Shaping a minibinder for thioredoxin

Thioredoxin is a small redox protein that uses a pair of cysteines to reduce disulfide bonds in other proteins. The site considered here covers the tryptophan beside those cysteines, along with nearby loops and helices.

Target sequence: MSVQDVTSDTFRDTVVDASGPVLVDFWASWCGPCRKLAPVIDELAAEMGDRVTFAKVDVEEQQALAAMFQILSIPALLIFKDGKKVDEIIGARPKAEIRQRLEAHL

Starting binder, 75 residues: RKITLKEFIDAVGESDEFTDYPFMMKVLPAVRRVLKERGKDEIAIDELIELIRRLAEKYGKEKQYEILKRILEAQ

A model of the two together, with the target as the first chain:
């Protein structure tokens, strides 16, 4: 499974209406830690994609989504389940920590 | 010494220190506007630092200014 690009138009279908947990990576091209986190999220998507939906949101292109979720610092990893935000991880964290947080919501 | 918008974005992206989304959404449009008004694709680094300083003063972002200034001075 690969990380899906999500926009305001696709957010409901990909995130709100998903079966199971969704991790949403809020990122921008100028964000160094976001650049380093991206391959970690790709690895997690390959390993857990059958149980967790992985999405990413470009905050420069999707400013309305970033405002809706009050994003102040990136990267921000928001975890949704059953259409509701159930967790958030701010900043680039180790792969094992992100996996553990996702597993807690399975 | 001059820098393009792409080079500025890449310089920030090579650093681990700048993560402030709302402030960058003030900085990038201001840079784009200056480049468009002048019909140029480059801005002097000293001028870019001063532009960021003024924005940081306006929005209370002194720490973020110091981070971006250091990144730019290393260019």
């Amino acid at each position: 499974m690969s990380v899906q690009d999500v926009t305001s138009d696709t957010f409901r279908d990909t995130v709100v209406d998903a079966s199971g947990p969704v991790l949403v990576d809020f990122w921008a091209s100028w964000c160094g830690p976001c650049r380093k986190l991206a391959p970690v999220i790709d690895e997690l998507a390959a390993e857990m994609g059958d149980r967790v939906t992985f999405a990413k949101v470009d905050v420069e292109e999707q400013q309305a989504l970033a405002a809706m979720f009050q994003i102040l610092s990136i990267p921000a990893l928001l975890i949704f389940k059953d259409g509701k935000k159930v967790d958030e991880i701010i900043g680039a964290r180790p792969k094992a920590e992100i996996r553990q947080r996702l597993e807690a919501h399975l | 010494r001059k820098i393009t918008l792409k080079e500025f974005i890449d310089a920030v992206g090579e650093s681990d220190e700048f993560t402030d989304y709302p402030f960058m959404m003030k900085v990038l449009p201001a840079v784009r506007r200056v480049l468009k008004e002048r019909g140029k694709d480059e801005i002097a680094i000293d001028e870019l630092i001063e532009l960021i300083r003024r924005l940081a003063e306006k929005y209370g972002k002194e720490k973020q200014y110091e981070i971006l200034k250091r990144i730019l001075e290393a260019q």

All structures and binding effects here are computed estimates that only experiments could confirm.

In the starting model, the binder's first two helices and their connecting loop gather around target Trp30. Binder Thr19 and Tyr21 make backbone hydrogen bonds to target Ile74 and Leu72, while binder Asp10 and Asp16 form salt bridges with target Arg35 and Lys36. Each trial mutates the best design so far, called the template, and mutations carry forward only if they improve on it.

When I9Q and D16I are modeled together, the complex is strongly destabilized. Binder Ile9 originally rests against target Trp30, and Asp16 pairs with target Lys36. The mutant cannot be placed reliably, and either the lost hydrophobic side chain or the lost charge could be responsible.

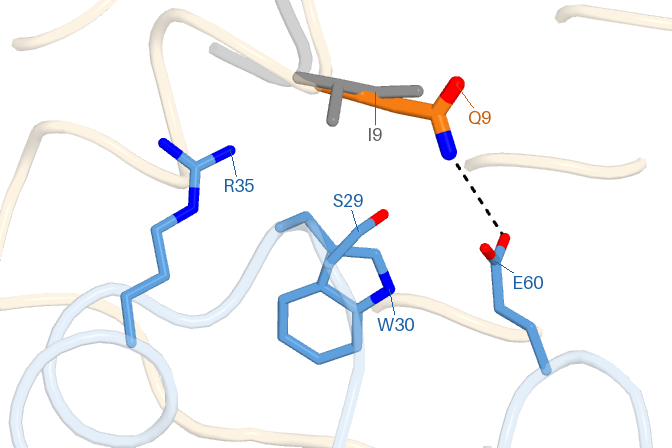
I9Q near target Ser29, Trp30, Arg35 and Glu60, with the old side chain gray, the new one orange and target residues blue. Here and below, any dashes link polar atoms that lie close in one sampled model; the discussion ignores those that don't recur across predictions.

Following L28V, the complex is predicted to be far less stable. Leu28, in the binder's second helix, only grazes target Trp30 and Glu60, yet the valine version has no dependable binding position. Such light contacts do not explain the loss.

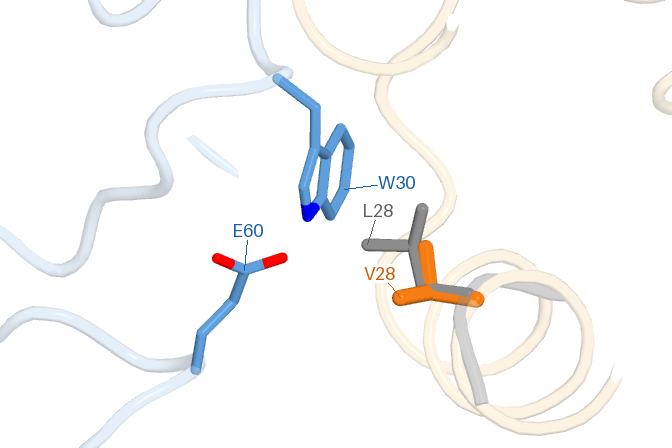
L28V beside target Trp30 and Glu60.

Judged against the template, Y21G confers greatly diminished predicted binding. Tyr21, also in the second helix, lies among target Trp30, Val59, Ala66, Ile71 and Ile74. Glycine presumably leaves this hydrophobic pocket empty and may loosen the helix; no convincing complex emerges.

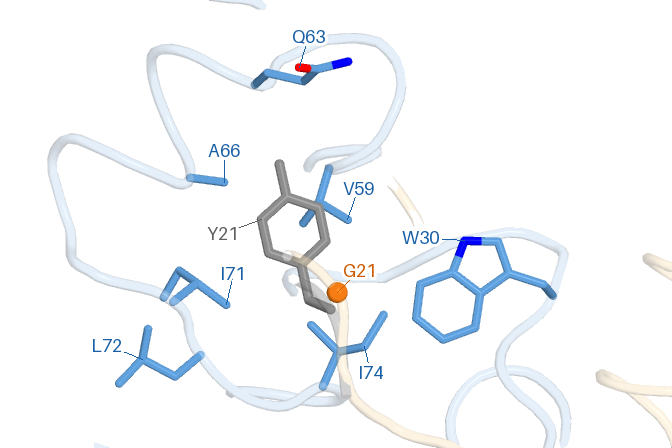
Y21G among target Trp30, Val59, Ala66, Ile71 and Ile74.

When S15I is modeled, the complex is destabilized. Either residue in this binder loop only brushes target Gly32 and Pro33. Among the shifts elsewhere, binder Arg32 gains a salt bridge to target Glu60, while binder Thr19 and Met25 lose packing against target Ile74 and Trp30, respectively. The cost may therefore be indirect.

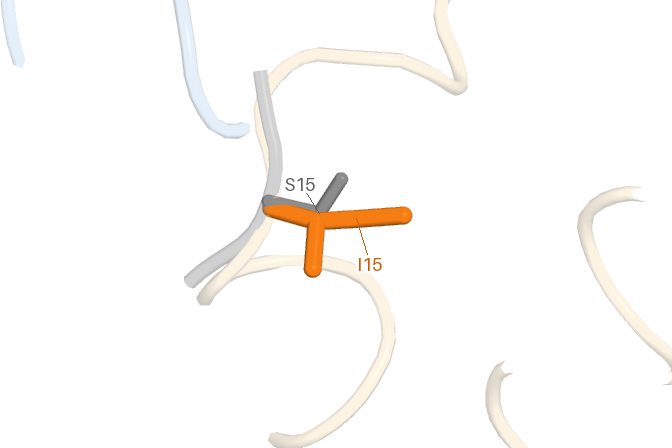
S15I, with no target residue close enough to be drawn.

Following T19F, the modeled complex is much less stable. In the binder's loop, Thr19 touches target Pro33 and Ile74 and hydrogen bonds to target Ser73. Phenylalanine lacks the hydroxyl and may be too bulky here, though its placement is too uncertain to tell.

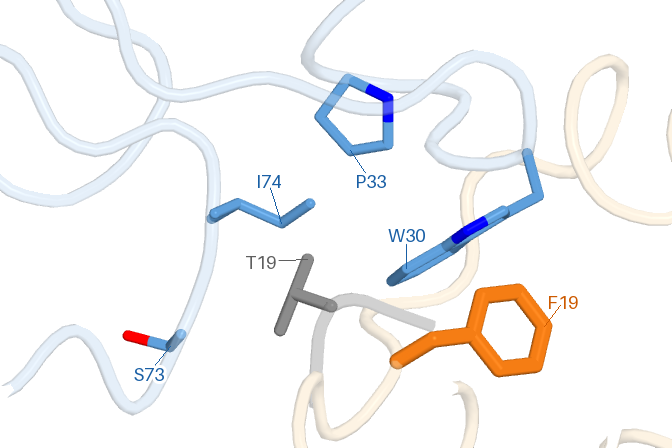
T19F near target Trp30, Pro33, Ser73 and Ile74.

Compared with the template, Y21F confers much weaker predicted binding, with no reliable arrangement of the partners. The mutation removes only the hydroxyl, the likely donor in Tyr21's hydrogen bond to the backbone of target Val59. An aromatic ring may need that anchor to sit well in this pocket.

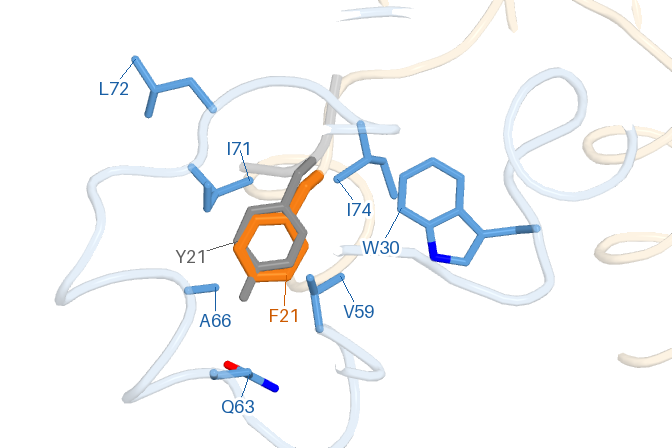
Y21F among target Trp30, Val59, Ala66 and Ile71.

When I9Q and G13Y are modeled together, the complex is greatly destabilized and its geometry becomes uncertain. Both positions are in the first helix, where Ile9 touches target Trp30 and Gly13 hydrogen bonds to its backbone. Tyrosine could crowd that close approach, but its effect cannot be separated from that of I9Q.

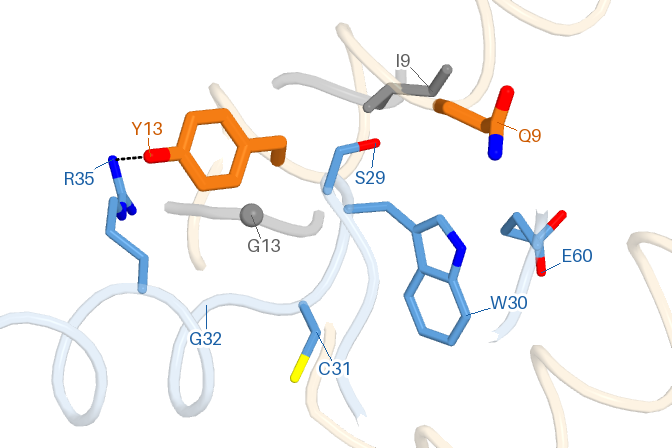
G13Y and I9Q near target Ser29, Trp30, Gly32 and Arg35.

Following T19N and Y21I, the complex is expected to be far less stable. This trial replaces both residues that hydrogen bond to the target backbone at Leu72 and Ile74. The new side chains may disturb that pairing, but there is no trustworthy structure, and neither can be blamed alone.

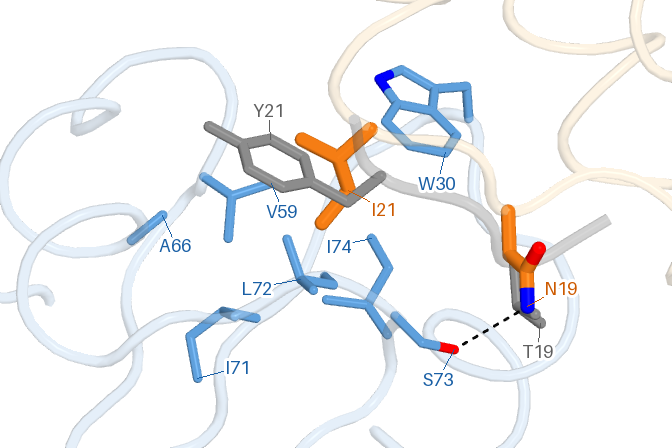
Y21I and T19N near target Trp30, Val59, Leu72 and Ile74.

Against the template, S15L confers sharply diminished predicted binding. Leucine still hardly reaches target Gly32 and Pro33. Despite some new contacts elsewhere, binder Val12, Asp16 and Thr19 lose packing against target Trp30, Lys36 and Pro33, respectively. As with isoleucine, a larger hydrophobic residue seems to unsettle the loop.

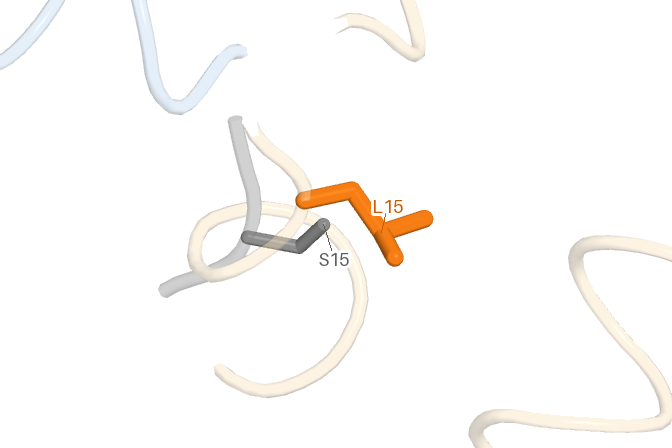
S15L, with no target residue near enough to appear.

When I9W is modeled, the complex is severely destabilized, and the binder finds no well-defined position. Tryptophan is hydrophobic like isoleucine but much larger, which suggests that room beside target Trp30 is limited.

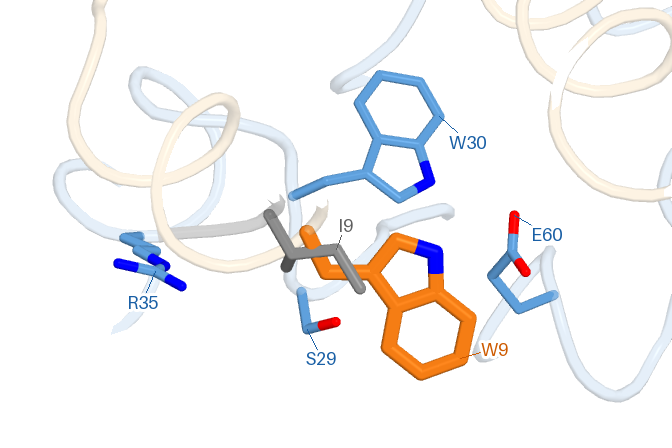
I9W near target Ser29, Trp30, Arg35 and Glu60.

Following P22L, the predicted complex is about equally stable. Leucine keeps proline's contact with target Leu72 and adds a backbone hydrogen bond to it, something proline cannot donate. Binder Thr19 and Met25 lose some packing, perhaps offsetting the gains, and the starting design remains the template.

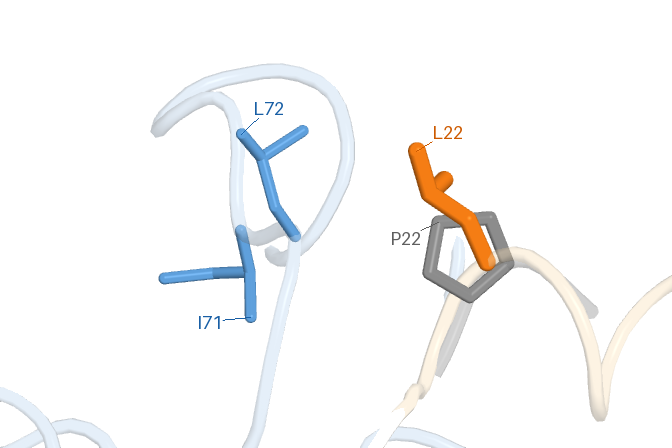
P22L beside target Ile71 and Leu72.

Judged against the template, D16F with M25N confers far poorer predicted binding. The pair removes the charge facing target Lys36 and the second-helix methionine lying against target Trp30 and Glu60. Either loss could matter, and the new contacts cannot be read reliably.

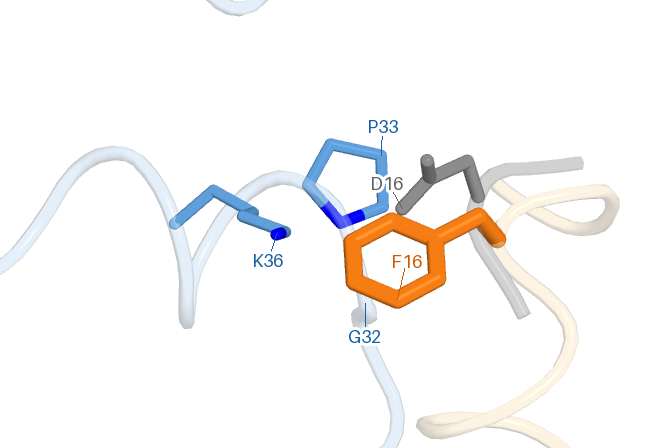
D16F near target Gly32, Pro33 and Lys36.

When Y21L is modeled, the complex is strongly stabilized. Leucine retains contact with target Trp30, Val59 and Ile71, plus the backbone hydrogen bond to target Leu72. It gives up touching target Ala66 and Ile74 and hydrogen bonding to Val59, so that bond is not essential. A compact aliphatic group may fit without the anchor that a ring seems to need. Elsewhere, binder Met25 reaches target Gln63 and binder Arg32 pairs with target Glu60, though that salt bridge also appears in poorer designs. This mutant becomes the template.

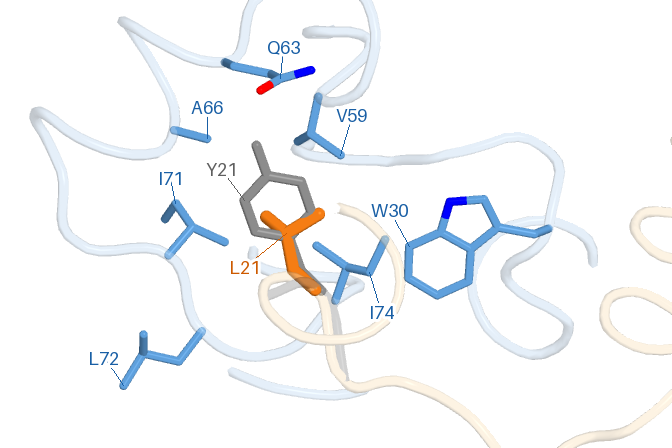
Y21L among target Trp30, Val59, Ile71 and Leu72.

Following F18I and M25R, the complex is predicted to be more stable. In the loop, Ile18 touches target Trp30 as phenylalanine did. Arg25 keeps methionine's contact with target Gln63 but not its packing against Trp30 and Glu60, and binder Thr19 loses packing against target Ile74. A positive charge may suit the neighborhood of acidic Glu60, although neither mutation is tested alone. Both carry forward.

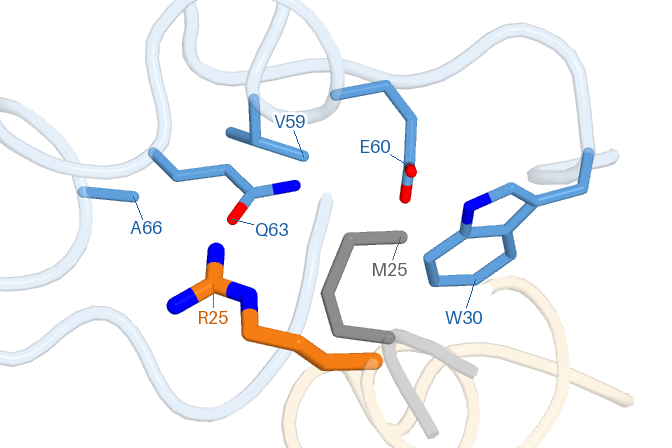
M25R near target Trp30, Glu60 and Gln63.

Relative to this new template, V12A confers improved predicted binding. Alanine still touches target Trp30, and its smaller size may let the first helix settle more comfortably. Binder Asp16 loses packing against target Lys36 but keeps the salt bridge. The contacts offer no clear explanation for the gain, and V12A joins the template.

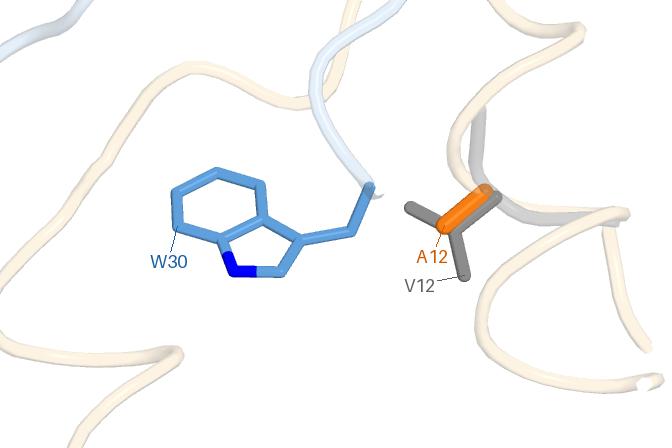
V12A beside target Trp30.

When L21I is modeled, the complex is destabilized. Isoleucine keeps leucine's contacts and adds packing against target Leu72 and Ile74. However, binder Arg25 loses the salt bridge to target Glu60 and the hydrogen bond to target Gln63 that it makes in the current template. Branching closer to the backbone may shift the helix, so touching more of the target need not mean a better fit.

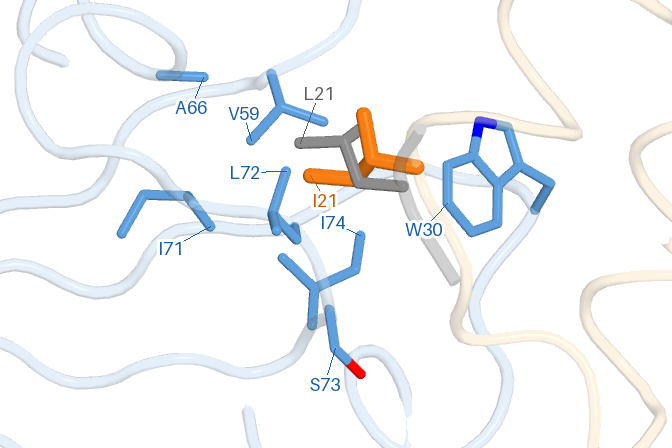
L21I among target Trp30, Val59, Ile71, Leu72 and Ile74.

Following G13Q and R25V, the computed complex is less stable. Gln13 adds hydrogen bonds to target Ser29, Gly32 and Arg35, while binder Ala12 loses contact with target Trp30. Val25 still touches target Gln63 but cannot reproduce arginine's polar bonds. Those losses may outweigh the gains, though the trial does not separate the mutations.

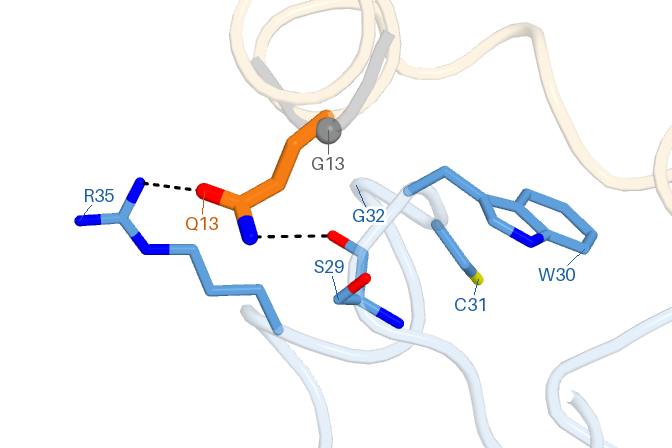
G13Q near target Ser29, Trp30, Gly32 and Arg35.

The best design combines V12A, F18I, Y21L and M25R. It is predicted to bind far better than the starting design, and its interface is modeled with confidence.

Final binder: RKITLKEFIDAAGESDEITDLPFMRKVLPAVRRVLKERGKDEIAIDELIELIRRLAEKYGKEKQYEILKRILEAQ

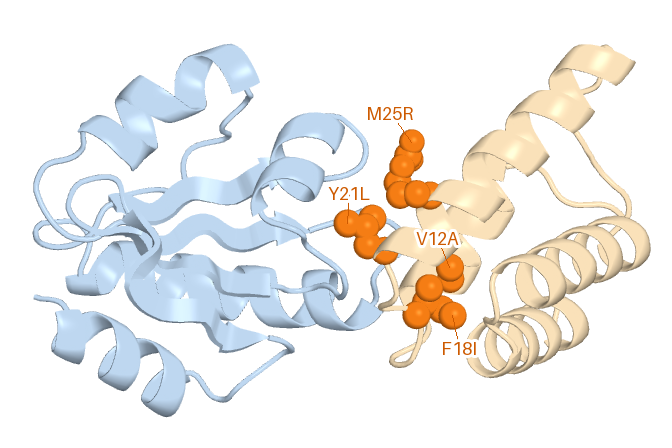
The final complex, with the target pale blue, the binder pale orange and the side chains of V12A, F18I, Y21L and M25R as orange spheres.

Against thioredoxin, the predictions favor a binder that surrounds target Trp30 with aliphatic side chains, here Ile9, Ala12, Ile18, Leu21 and Met24. The clearest preference is for leucine at position 21, facing target Val59 and Ile71. Backbone hydrogen bonds from binder Gly13, Thr19 and Leu21 tie this cluster to target Trp30, Ile74 and Leu72, and position 22 accepts proline or leucine. Around it, the favored design matches charges: binder Asp10 and Asp16 meet target Arg35 and Lys36, and binder Arg25 meets target Glu60.

The predictions argue against large aromatics at binder positions 9 and 19, bulky hydrophobic replacements for Ser15, valine at 28, and glycine, phenylalanine or isoleucine at 21. Replacing Gly13, Asp16 or Arg25, or making position 9 polar, also looks unfavorable, although that evidence comes only from paired mutations.